Client: My target is the nucleotidyl transferase AbiEii toxin of a Streptomyces type IV toxin-antitoxin system, possibly just one domain of it: MNLTDLHRRLLADVLTVGGPYPLVLTGGYAVQAHGLVDRLSQDLDVATENPERMENIAATVRTGLVLSLEDVVGTKVRALADRGLARDLIDVRAAADRWSHAELETLGRRHARDTFDLDDLQARLTSIDWIDDAEFAAYGLDEESTAELRRWAQSWADDITERLHELEVDDDI

My starting antibody Fv is: VH: EVQLVESGGGLVQPGGSLRLSCAASGFTSDDDHMHWVRQAPGKGLEWVASIIPKYGSTYYADSVKGRFTISADTSKNTAYLQMNSLRAEDTAVYYCARTDWDLGVALAYWGQGTLVTVSS VL: DIQMTQSPSSLSASVGDRVTITCRASQSIYVLLAWYQQKPGKAPKLLIYSVSRLQSGVPSRFSGSRSGTDFTLTISSLQPEDFATYYCQQSKNKLLTFGQGTKVEIK

Co-folded model of the target and the binder:
């Protein structure tokens, strides 16, 4: 694999890892991905004659791209718990196709310093009933997409309730 | 600092009309809802109506639907309750209240109340 | 409509007593429940939001908890200024409903 081929593969990996998500979600990812590719470019002079080293570099970059996307998603989950605005709900919903409720919570907790409280997250998810349909329409959501978003938020809130109930039963020991 | 001041209460005959005003000050966001909550003498609290000033969206309790109209003038930071076809059971202190998004959408701010008496 | 059933309707207690007031929602409201205190001739005052979060300036002797659709306000050591009427209120949807109120009187 020559230098041009490695560059094309790295660009393809950036698009593949980040491509399923809205441009707003991927903005911070794009900055981090660019920094990772720049560091890699410094290593390419050493690895250009060794195909095995080129493959190791490519694998390291892909791992770093995934970690960068997870950091962005965690930031969005934290924003949902802290603010609970229409944009926050839309952004996290876009990630929910890849990460489960528990995985999203883990990513959000990883970004938090002292407090990521599931009660706060649940309150924001259930407060969606107070957000007018016009707020979601301003982001391009039609009636069906808005209704799906409301069902998604309620489903997550219900899952949180079930898991908190299981913890209460276990405390009887 | 948010302040809410109600006005327009008074004595009115059954079938009459009255308009209440709620002037808000210290307002930093137009995303919060404005509410009217009433309390009949010796009774509990009853929600009456709500408005989202930014969008003009309105909501009413069944007991007042069709008779009361909530509205807002965002240039004056004022909400209104137009009460028509008043009945004796509408006699109450009427409070203006405002939600706080960061406080679980609870009614964090209340005015002092204005008395409406419907009596022949 | 989400109905809030509050109990008891009144209670008598002495300064220093532990007081418990309960509220039951007719359906799930998750954590969107608030408690208010009202003294005669005054507007209601927010005490607790989101089940257990104390409003600024509210003493730590007030606490709230949830079990399913059952909600509890507790005053751990009743003080003279706590004699008032207390209301729960759901804010799960925009059709707000209050409990009937609990009057706490001096014994």
């Amino acid at each position: 694999m020559n230098l041009t081929d490695l560059h094309r593969r790295l660009l393809a990996d950036v698009l593949t890892v980040g491509g399923p998500y809205p441009l707003v979600l991927t903005g911070g990812y794009a900055v981090q991905a660019h920094g990772l590719v720049d560091r890699l470019s410094q290593d390419l002079d050493v690895a250009t004659e060794n195909p095995e080293r080129m493959e190791n570099i490519a694998a390291t970059v892909r791992t770093g791209l995934v970690l960068s996307l997870e950091d962005v998603v965690g930031t969005k989950v934290r924003a949902l718990a802290d603010r609970g605005l229409a944009r926050d709900l839309i952004d996290v919903r876009a990630a929910a196709d890849r990460w489960s409720h528990a995985e999203l919570e883990t990513l959000g907790r990883r970004h938090a310093r002292d407090t990521f409280d599931l009660d706060d997250l649940q309150a924001r998810l259930t407060s969606i009933d107070w957000i007018d349909d016009a707020e979601f329409a301003a982001y391009g959501l039609d009636e069906e997409s808005t209704a799906e978003l409301r069902r998604w938020a309620q489903s997550w809130a219900d899952d949180i309730t079930e898991r908190l109930h299981e913890l209460e039963v276990d405390d009887d020991i | 600092e948010v302040q809410l001041v109600e006005s327009g209460g008074g004595l009115v005959q059954p079938g009459g009309s009255l308009r209440l005003s709620c002037a808000a000050s210290g307002f930093t966001s137009d995303d919060d809802h404005m509410h009217w909550v009433r309390q009949a003498p010796g009774k509990g609290l009853e929600w009456v109506a709500s408005i989202i000033p930014k969008y003009g969206s309105t909501y009413y309790a069944d007991s007042v639907k069709g008779r009361f109209t909530i509205s807002a003038d965002t240039s004056k930071n004022t909400a209104y309750l137009q009460m028509n076809s008043l009945r004796a059971e509408d006699t109450a202190v009427y409070y203006c209240a405002r939600t706080d998004w960061d406080l679980g959408v609870a009614l964090a701010y209340w005015g002092q109340g204005t008395l409406v008496t419907v009596s022949s | 409509d989400i109905q809030m059933t509050q109990s008891p309707s009144s209670l008598s207690a002495s300064v220093g007593d532990r007081v418990t007031i309960t509220c039951r929602a007719s359906q799930s409201i998750y954590v969107l429940l608030a408690w208010y205190q009202q003294k005669p001739g005054k507007a209601p005052k927010l005490l607790i939001y989101s089940v257990s979060r104390l409003q600024s300036g509210v003493p730590s002797r007030f606490s709230g908890s949830r079990s399913g659709t059952d909600f509890t306000l507790t005053i751990s050591s009743l003080q003279p200024e706590d004699f008032a009427t207390y209301y729960c209120q759901q804010s799960k949807n925009k059709l707000l409903t209050f409990g009937q109120g609990t009057k706490v009187e001096i014994k």

How does it sit?

Consultant: All structures and outcomes here come from computation, not measurement. With each chain numbered sequentially, heavy H33, H35, T99, W101 and V105 and light S91, K94 and L96 surround the target's W130. Heavy CDR-H2 meets target D132, A134 and E135, while light Y30 lies across target helices. Salt bridges join heavy D102 to target R124, light R53 to D117 and D120, and light K92 to D129.

Client: Is heavy Y59W + heavy D102N + light Y30M worth synthesizing for tighter binding?

Consultant: Probably not; predicted binding is unchanged. Heavy N102 gives up the salt bridge to target R124, and heavy W59 loses a marginal contact with D132. Light M30 cannot keep tyrosine's hydrogen bonds to target Q154 and D158, but still packs on T126, A157 and D158 and adds T161. Those polar contacts may be dispensable, though the mutations could offset one another. The starting design remains the current lead.

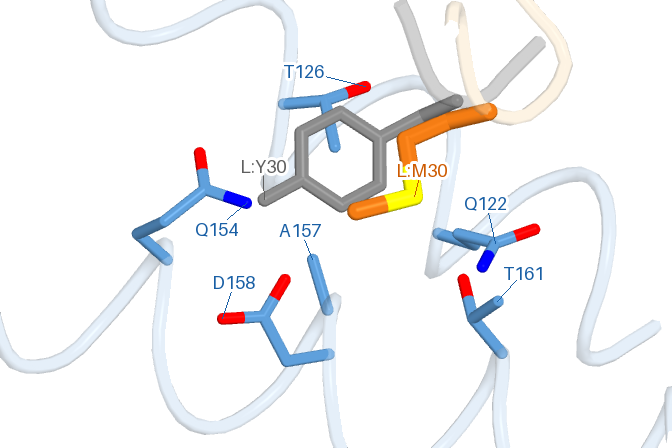
Light Y30M beside target Q122, T126, Q154, A157, D158 and T161, with the old side chain gray, the new one orange and target residues blue. The close-ups each come from a single predicted structure, whose polar contacts are dashed; a bond that most other predictions lack is treated as absent in the text.

Client: Is binding preserved with heavy G104F?

Consultant: Preserved and improved, by prediction. Glycine at this CDR-H3 position makes no steady contact, whereas phenylalanine packs against target D120, A123 and R124. Covering that helix face apparently outweighs losing heavy D102's salt bridge and light S91's packing on target W130. This mutant becomes the current lead.

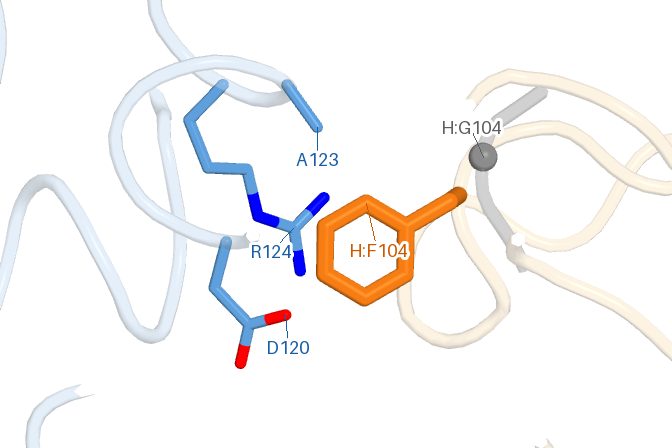
Heavy G104F with target D120, A123 and R124.

Client: Is it a worse binder after heavy Y55F?

Consultant: Yes, it is predicted to bind worse. The CDR-H2 tyrosine packs on target D132, A134 and E135 and hydrogen-bonds to E135. Phenylalanine loses that bond and the D132 contact, suggesting that the hydroxyl suits this acidic patch. Light K94 gains a salt bridge to D132, but the current lead keeps its tyrosine.

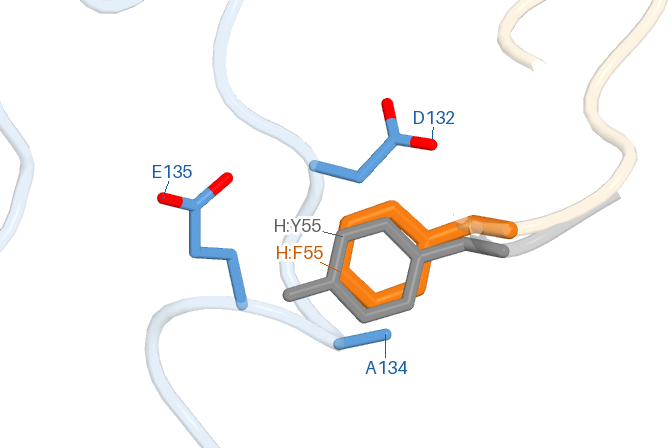
Heavy Y55F with target D132, A134 and E135.

Client: Does heavy I52L + light R53H + light L96K make a better or a worse binder?

Consultant: A worse one, in the model, so none carries forward. Light R53 in CDR-L2 bridges target D117 and D120; the shorter, mostly neutral histidine manages only a hydrogen bond to D120. Heavy L52 still packs on target D132, and light K96 on W130, though it brings a charge into that aromatic cluster. Either light mutation could plausibly hurt, but neither is isolated.

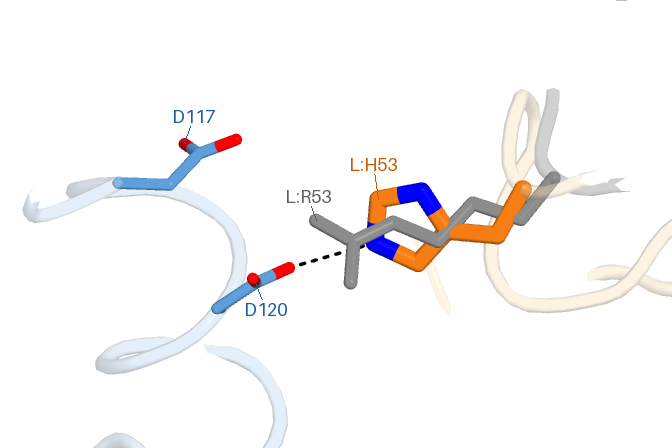
Light R53H with target D117 and D120.

Client: Does heavy I52N raise, lower or preserve binding?

Consultant: It raises predicted binding. Isoleucine in CDR-H2 merely rests against target D132, while asparagine hydrogen-bonds to it, and light K94 gains a salt bridge there too. An amide probably suits that carboxylate better than a hydrocarbon does. The current lead now carries heavy G104F + heavy I52N.

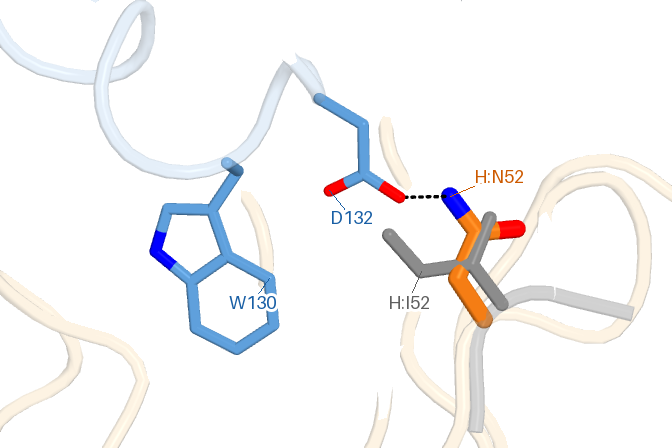
Heavy I52N with target W130 and D132.

Client: Is heavy D31K worth making?

Consultant: Probably not; modelled binding stays level. In the current lead this CDR-H1 aspartate has no steady contact. Lysine reaches target L85 but forms no salt bridge, and that touch seems to add little. The aspartate stays.

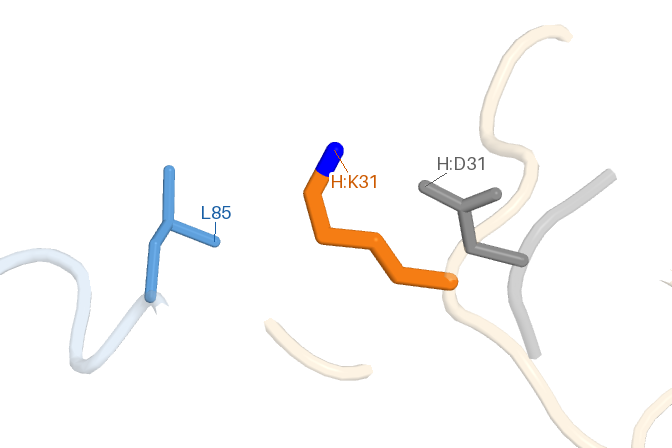
Heavy D31K with target L85.

Client: Does binding survive light N93S?

Consultant: Yes, it is predicted to be essentially preserved. Both residues only graze target W130 from CDR-L3, so little seems at stake. Neighboring light K94 gains packing on target D129, but the current lead stands.

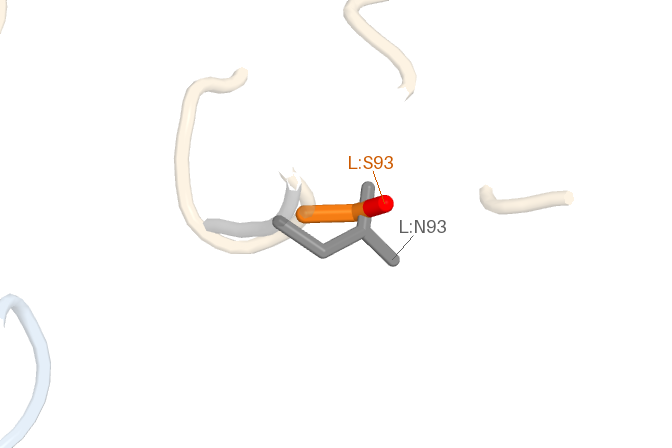
Light N93S, with no target residue close enough to be drawn.

Client: Is heavy Y55K worse than the current lead?

Consultant: Yes, computed binding drops, so it is set aside. Lysine might seem a natural partner for an acidic patch, yet it only packs on target E135, without a salt bridge. Tyrosine's contacts with D132 and A134 go, as does heavy N52's hydrogen bond to D132. Charge apparently cannot replace the ring's coverage.

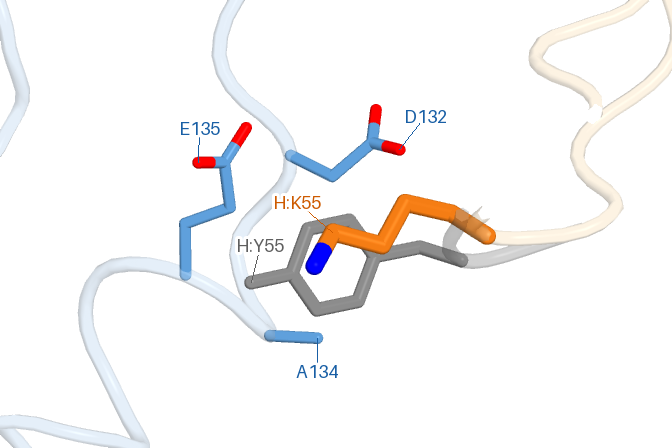
Heavy Y55K with target D132, A134 and E135.

Client: Better or worse with heavy Y55L + light Y30F + light R53D?

Consultant: Far worse by prediction, and discarded. The model cannot place this mutant reliably, so its contacts are unknown. It removes the heavy Y55 ring and the light Y30 hydroxyl, and puts an acid where light R53 pairs with target D117 and D120. Repulsion is a reasonable suspect, but the blame cannot be divided.

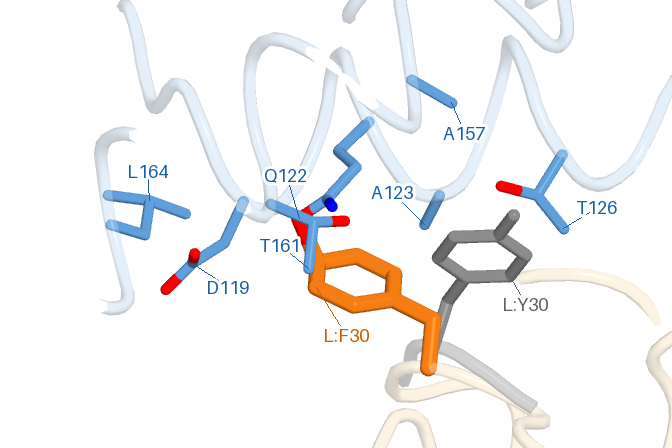
Light Y30F with target D119, Q122, A123, T126, A157, T161 and L164.

Client: Which way does light L96M move binding?

Consultant: Neither way; it is expected to hold. Methionine packs on target W130 from CDR-L3 as leucine does, so a similar hydrophobic side chain seems to serve equally. The current lead keeps leucine.

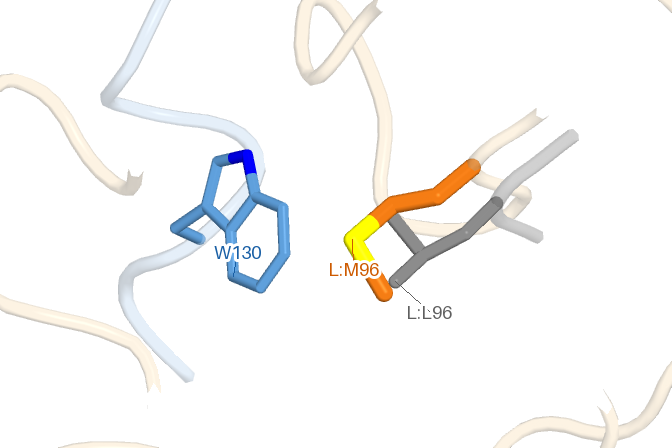
Light L96M with target W130.

Client: Would heavy T99A + heavy V105Q + light N93S be worth synthesizing?

Consultant: Yes, likely so; predicted binding improves. In CDR-H3, heavy A99 gives up threonine's contact with target W130, while Q105 packs there as valine does. Light S93 still only brushes it. Elsewhere, heavy N52 gains packing on target D132, and heavy S57 and D102 gain backbone hydrogen bonds to D132 and R124, respectively, while light K92 and K94 lose their salt bridges. The loops may settle better. Light N93S alone is neutral, which hints at the heavy pair without separating them. All three join the current lead.

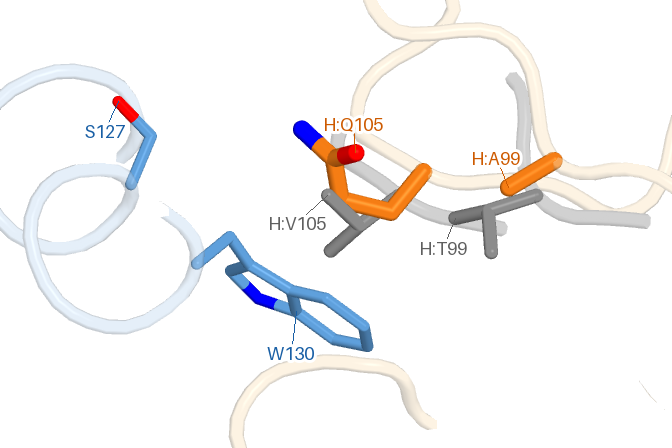
Heavy V105Q and heavy T99A with target S127 and W130.

Client: Is binding preserved with heavy H33R + heavy Y55R + heavy W101H?

Consultant: No, it is predicted to fall sharply, and the current lead stays. Heavy W101 in CDR-H3 packs on target G84, L85, S127, W130 and I131. Histidine keeps the hydrogen bonds but packs only on R83 and L85. Heavy R33 still meets target W130, and heavy R55 forms a salt bridge to E135 while leaving D132 and A134. Losing the broad tryptophan surface probably matters, though its share is unknown.

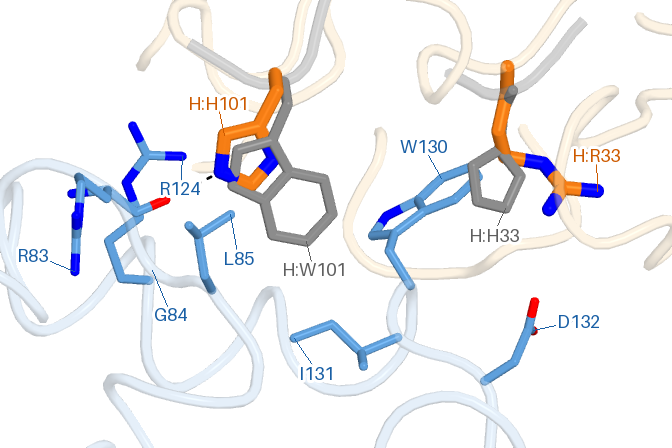
Heavy W101H and heavy H33R with target R83, G84, L85, R124, W130, I131 and D132.

Client: Is it a worse binder after light L32P?

Consultant: Yes, the model has it binding worse, so leucine stays. Leucine packs on target A123, whereas proline only skims T126. Light V31 takes up A123, but light R66, in the framework, loses its salt bridge to target D119. Proline's constrained backbone may distort CDR-L1.

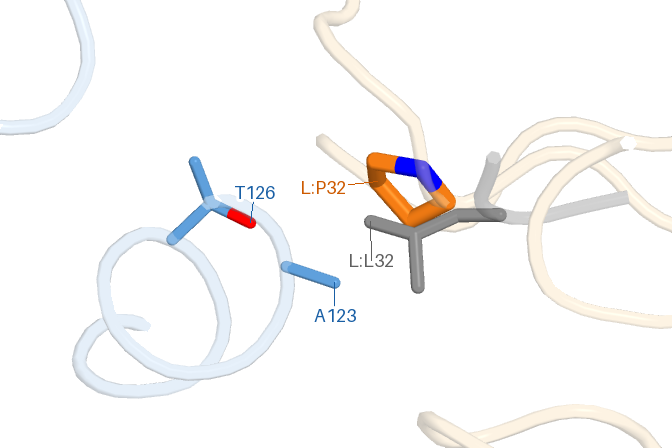
Light L32P with target A123 and T126.

Client: On this current lead, does heavy D31K make a better or a worse binder?

Consultant: Neither; the prediction is comparable, and it is not adopted. Aspartate has no steady partner, and lysine now only grazes target E135. Heavy S57 loses its backbone hydrogen bond to target D132 at no evident cost.

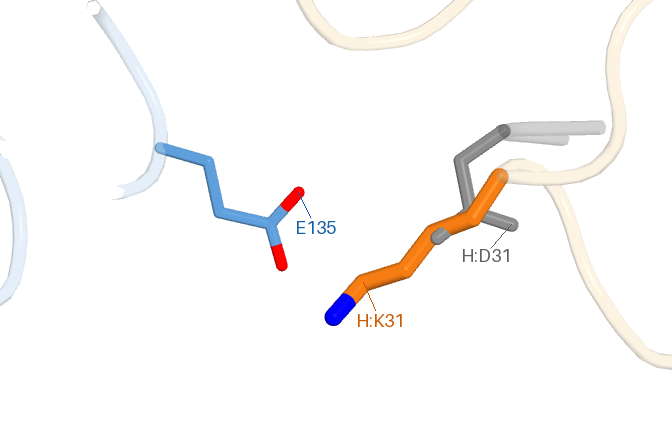
Heavy D31K with target E135.

Client: Does heavy Y55I raise, lower or preserve binding?

Consultant: It lowers predicted binding. Isoleucine touches target D132 and E135 but misses A134, and heavy W101 loses its packing on S127. New contacts from heavy Y59 and light K92 do not compensate. Hydrophobic bulk alone seems insufficient, so tyrosine stays.

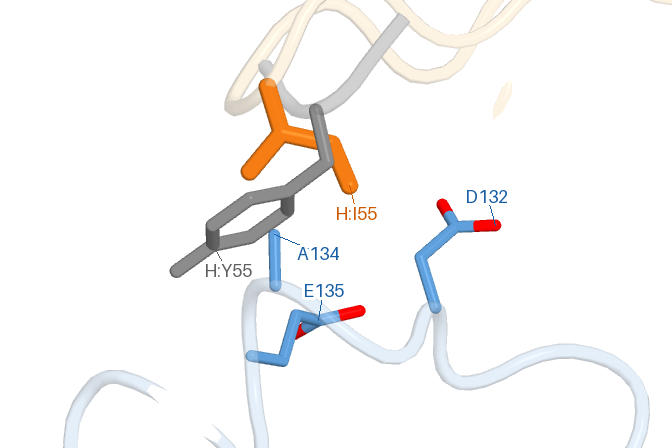
Heavy Y55I with target D132, A134 and E135.

Client: Is heavy Y55Q worth making?

Consultant: No, it is expected to bind worse, leaving the current lead in place. Glutamine retains only target D132 of tyrosine's three partners, and heavy W101 loses contact with G84. Polarity without the ring also seems insufficient.

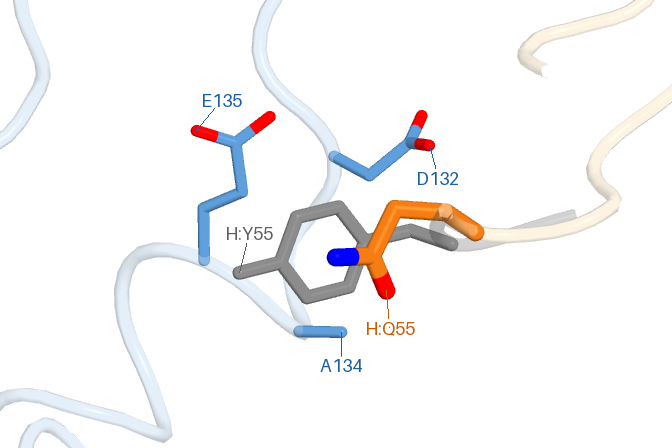
Heavy Y55Q with target D132, A134 and E135.

Client: Is binding preserved with light Y30F?

Consultant: Yes, essentially, by prediction, though it is not carried forward. In the current lead this CDR-L1 tyrosine packs on target Q122 and T126 without hydrogen bonds, and phenylalanine does likewise. That points toward heavy Y55L or light R53D in the earlier triple mutant, albeit on a different background. Heavy N52's packing and heavy S57's backbone bond at target D132 also lapse here, as with heavy Y55I and Y55Q, so those losses alone probably don't explain either decline.

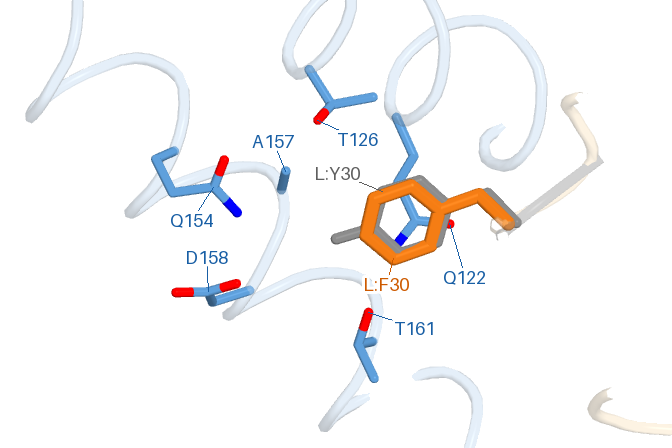
Light Y30F with target Q122, T126, Q154, A157, D158 and T161.

Client: Which design is best overall?

Consultant: The one with heavy I52N + heavy T99A + heavy G104F + heavy V105Q + light N93S. It is predicted to bind far better than the start, with a confidently modelled interface: VH: EVQLVESGGGLVQPGGSLRLSCAASGFTSDDDHMHWVRQAPGKGLEWVASINPKYGSTYYADSVKGRFTISADTSKNTAYLQMNSLRAEDTAVYYCARADWDLFQALAYWGQGTLVTVSS VL: DIQMTQSPSSLSASVGDRVTITCRASQSIYVLLAWYQQKPGKAPKLLIYSVSRLQSGVPSRFSGSRSGTDFTLTISSLQPEDFATYYCQQSKSKLLTFGQGTKVEIK

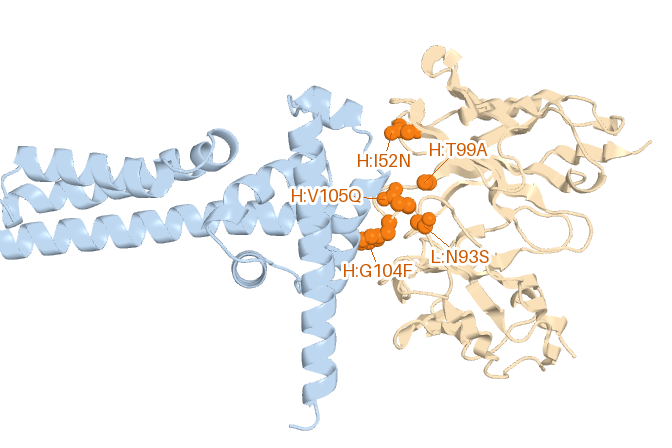
The final complex, with the target pale blue, the binder pale orange and side chains that differ from the start as orange spheres.

Client: What does this target want from a binder?

Consultant: The predictions favor enclosing target W130 with heavy H33, H35, W101 and Q105 and light K94 and L96, with the large heavy W101 ring also reaching the G84 and L85 loop. They favor phenylalanine at heavy 104 against the target's D120, A123 and R124 helix, with leucine at light 32 alongside. The patch from target D132 to E135 prefers hydrogen-bonding residues at heavy 52 and 57, and tyrosine at heavy 55, where ring and hydroxyl together seem to count. Arginine at light 53 complements target D117 and D120, although its evidence comes only from combined mutations.

Heavy 31 and light 30, 93 and 96 tolerate some change without predicted gain. The predictions argue against replacing heavy Y55 or putting proline at light 32 and, more tentatively, against shrinking heavy W101, removing or reversing the charge at light 53, or placing lysine at light 96.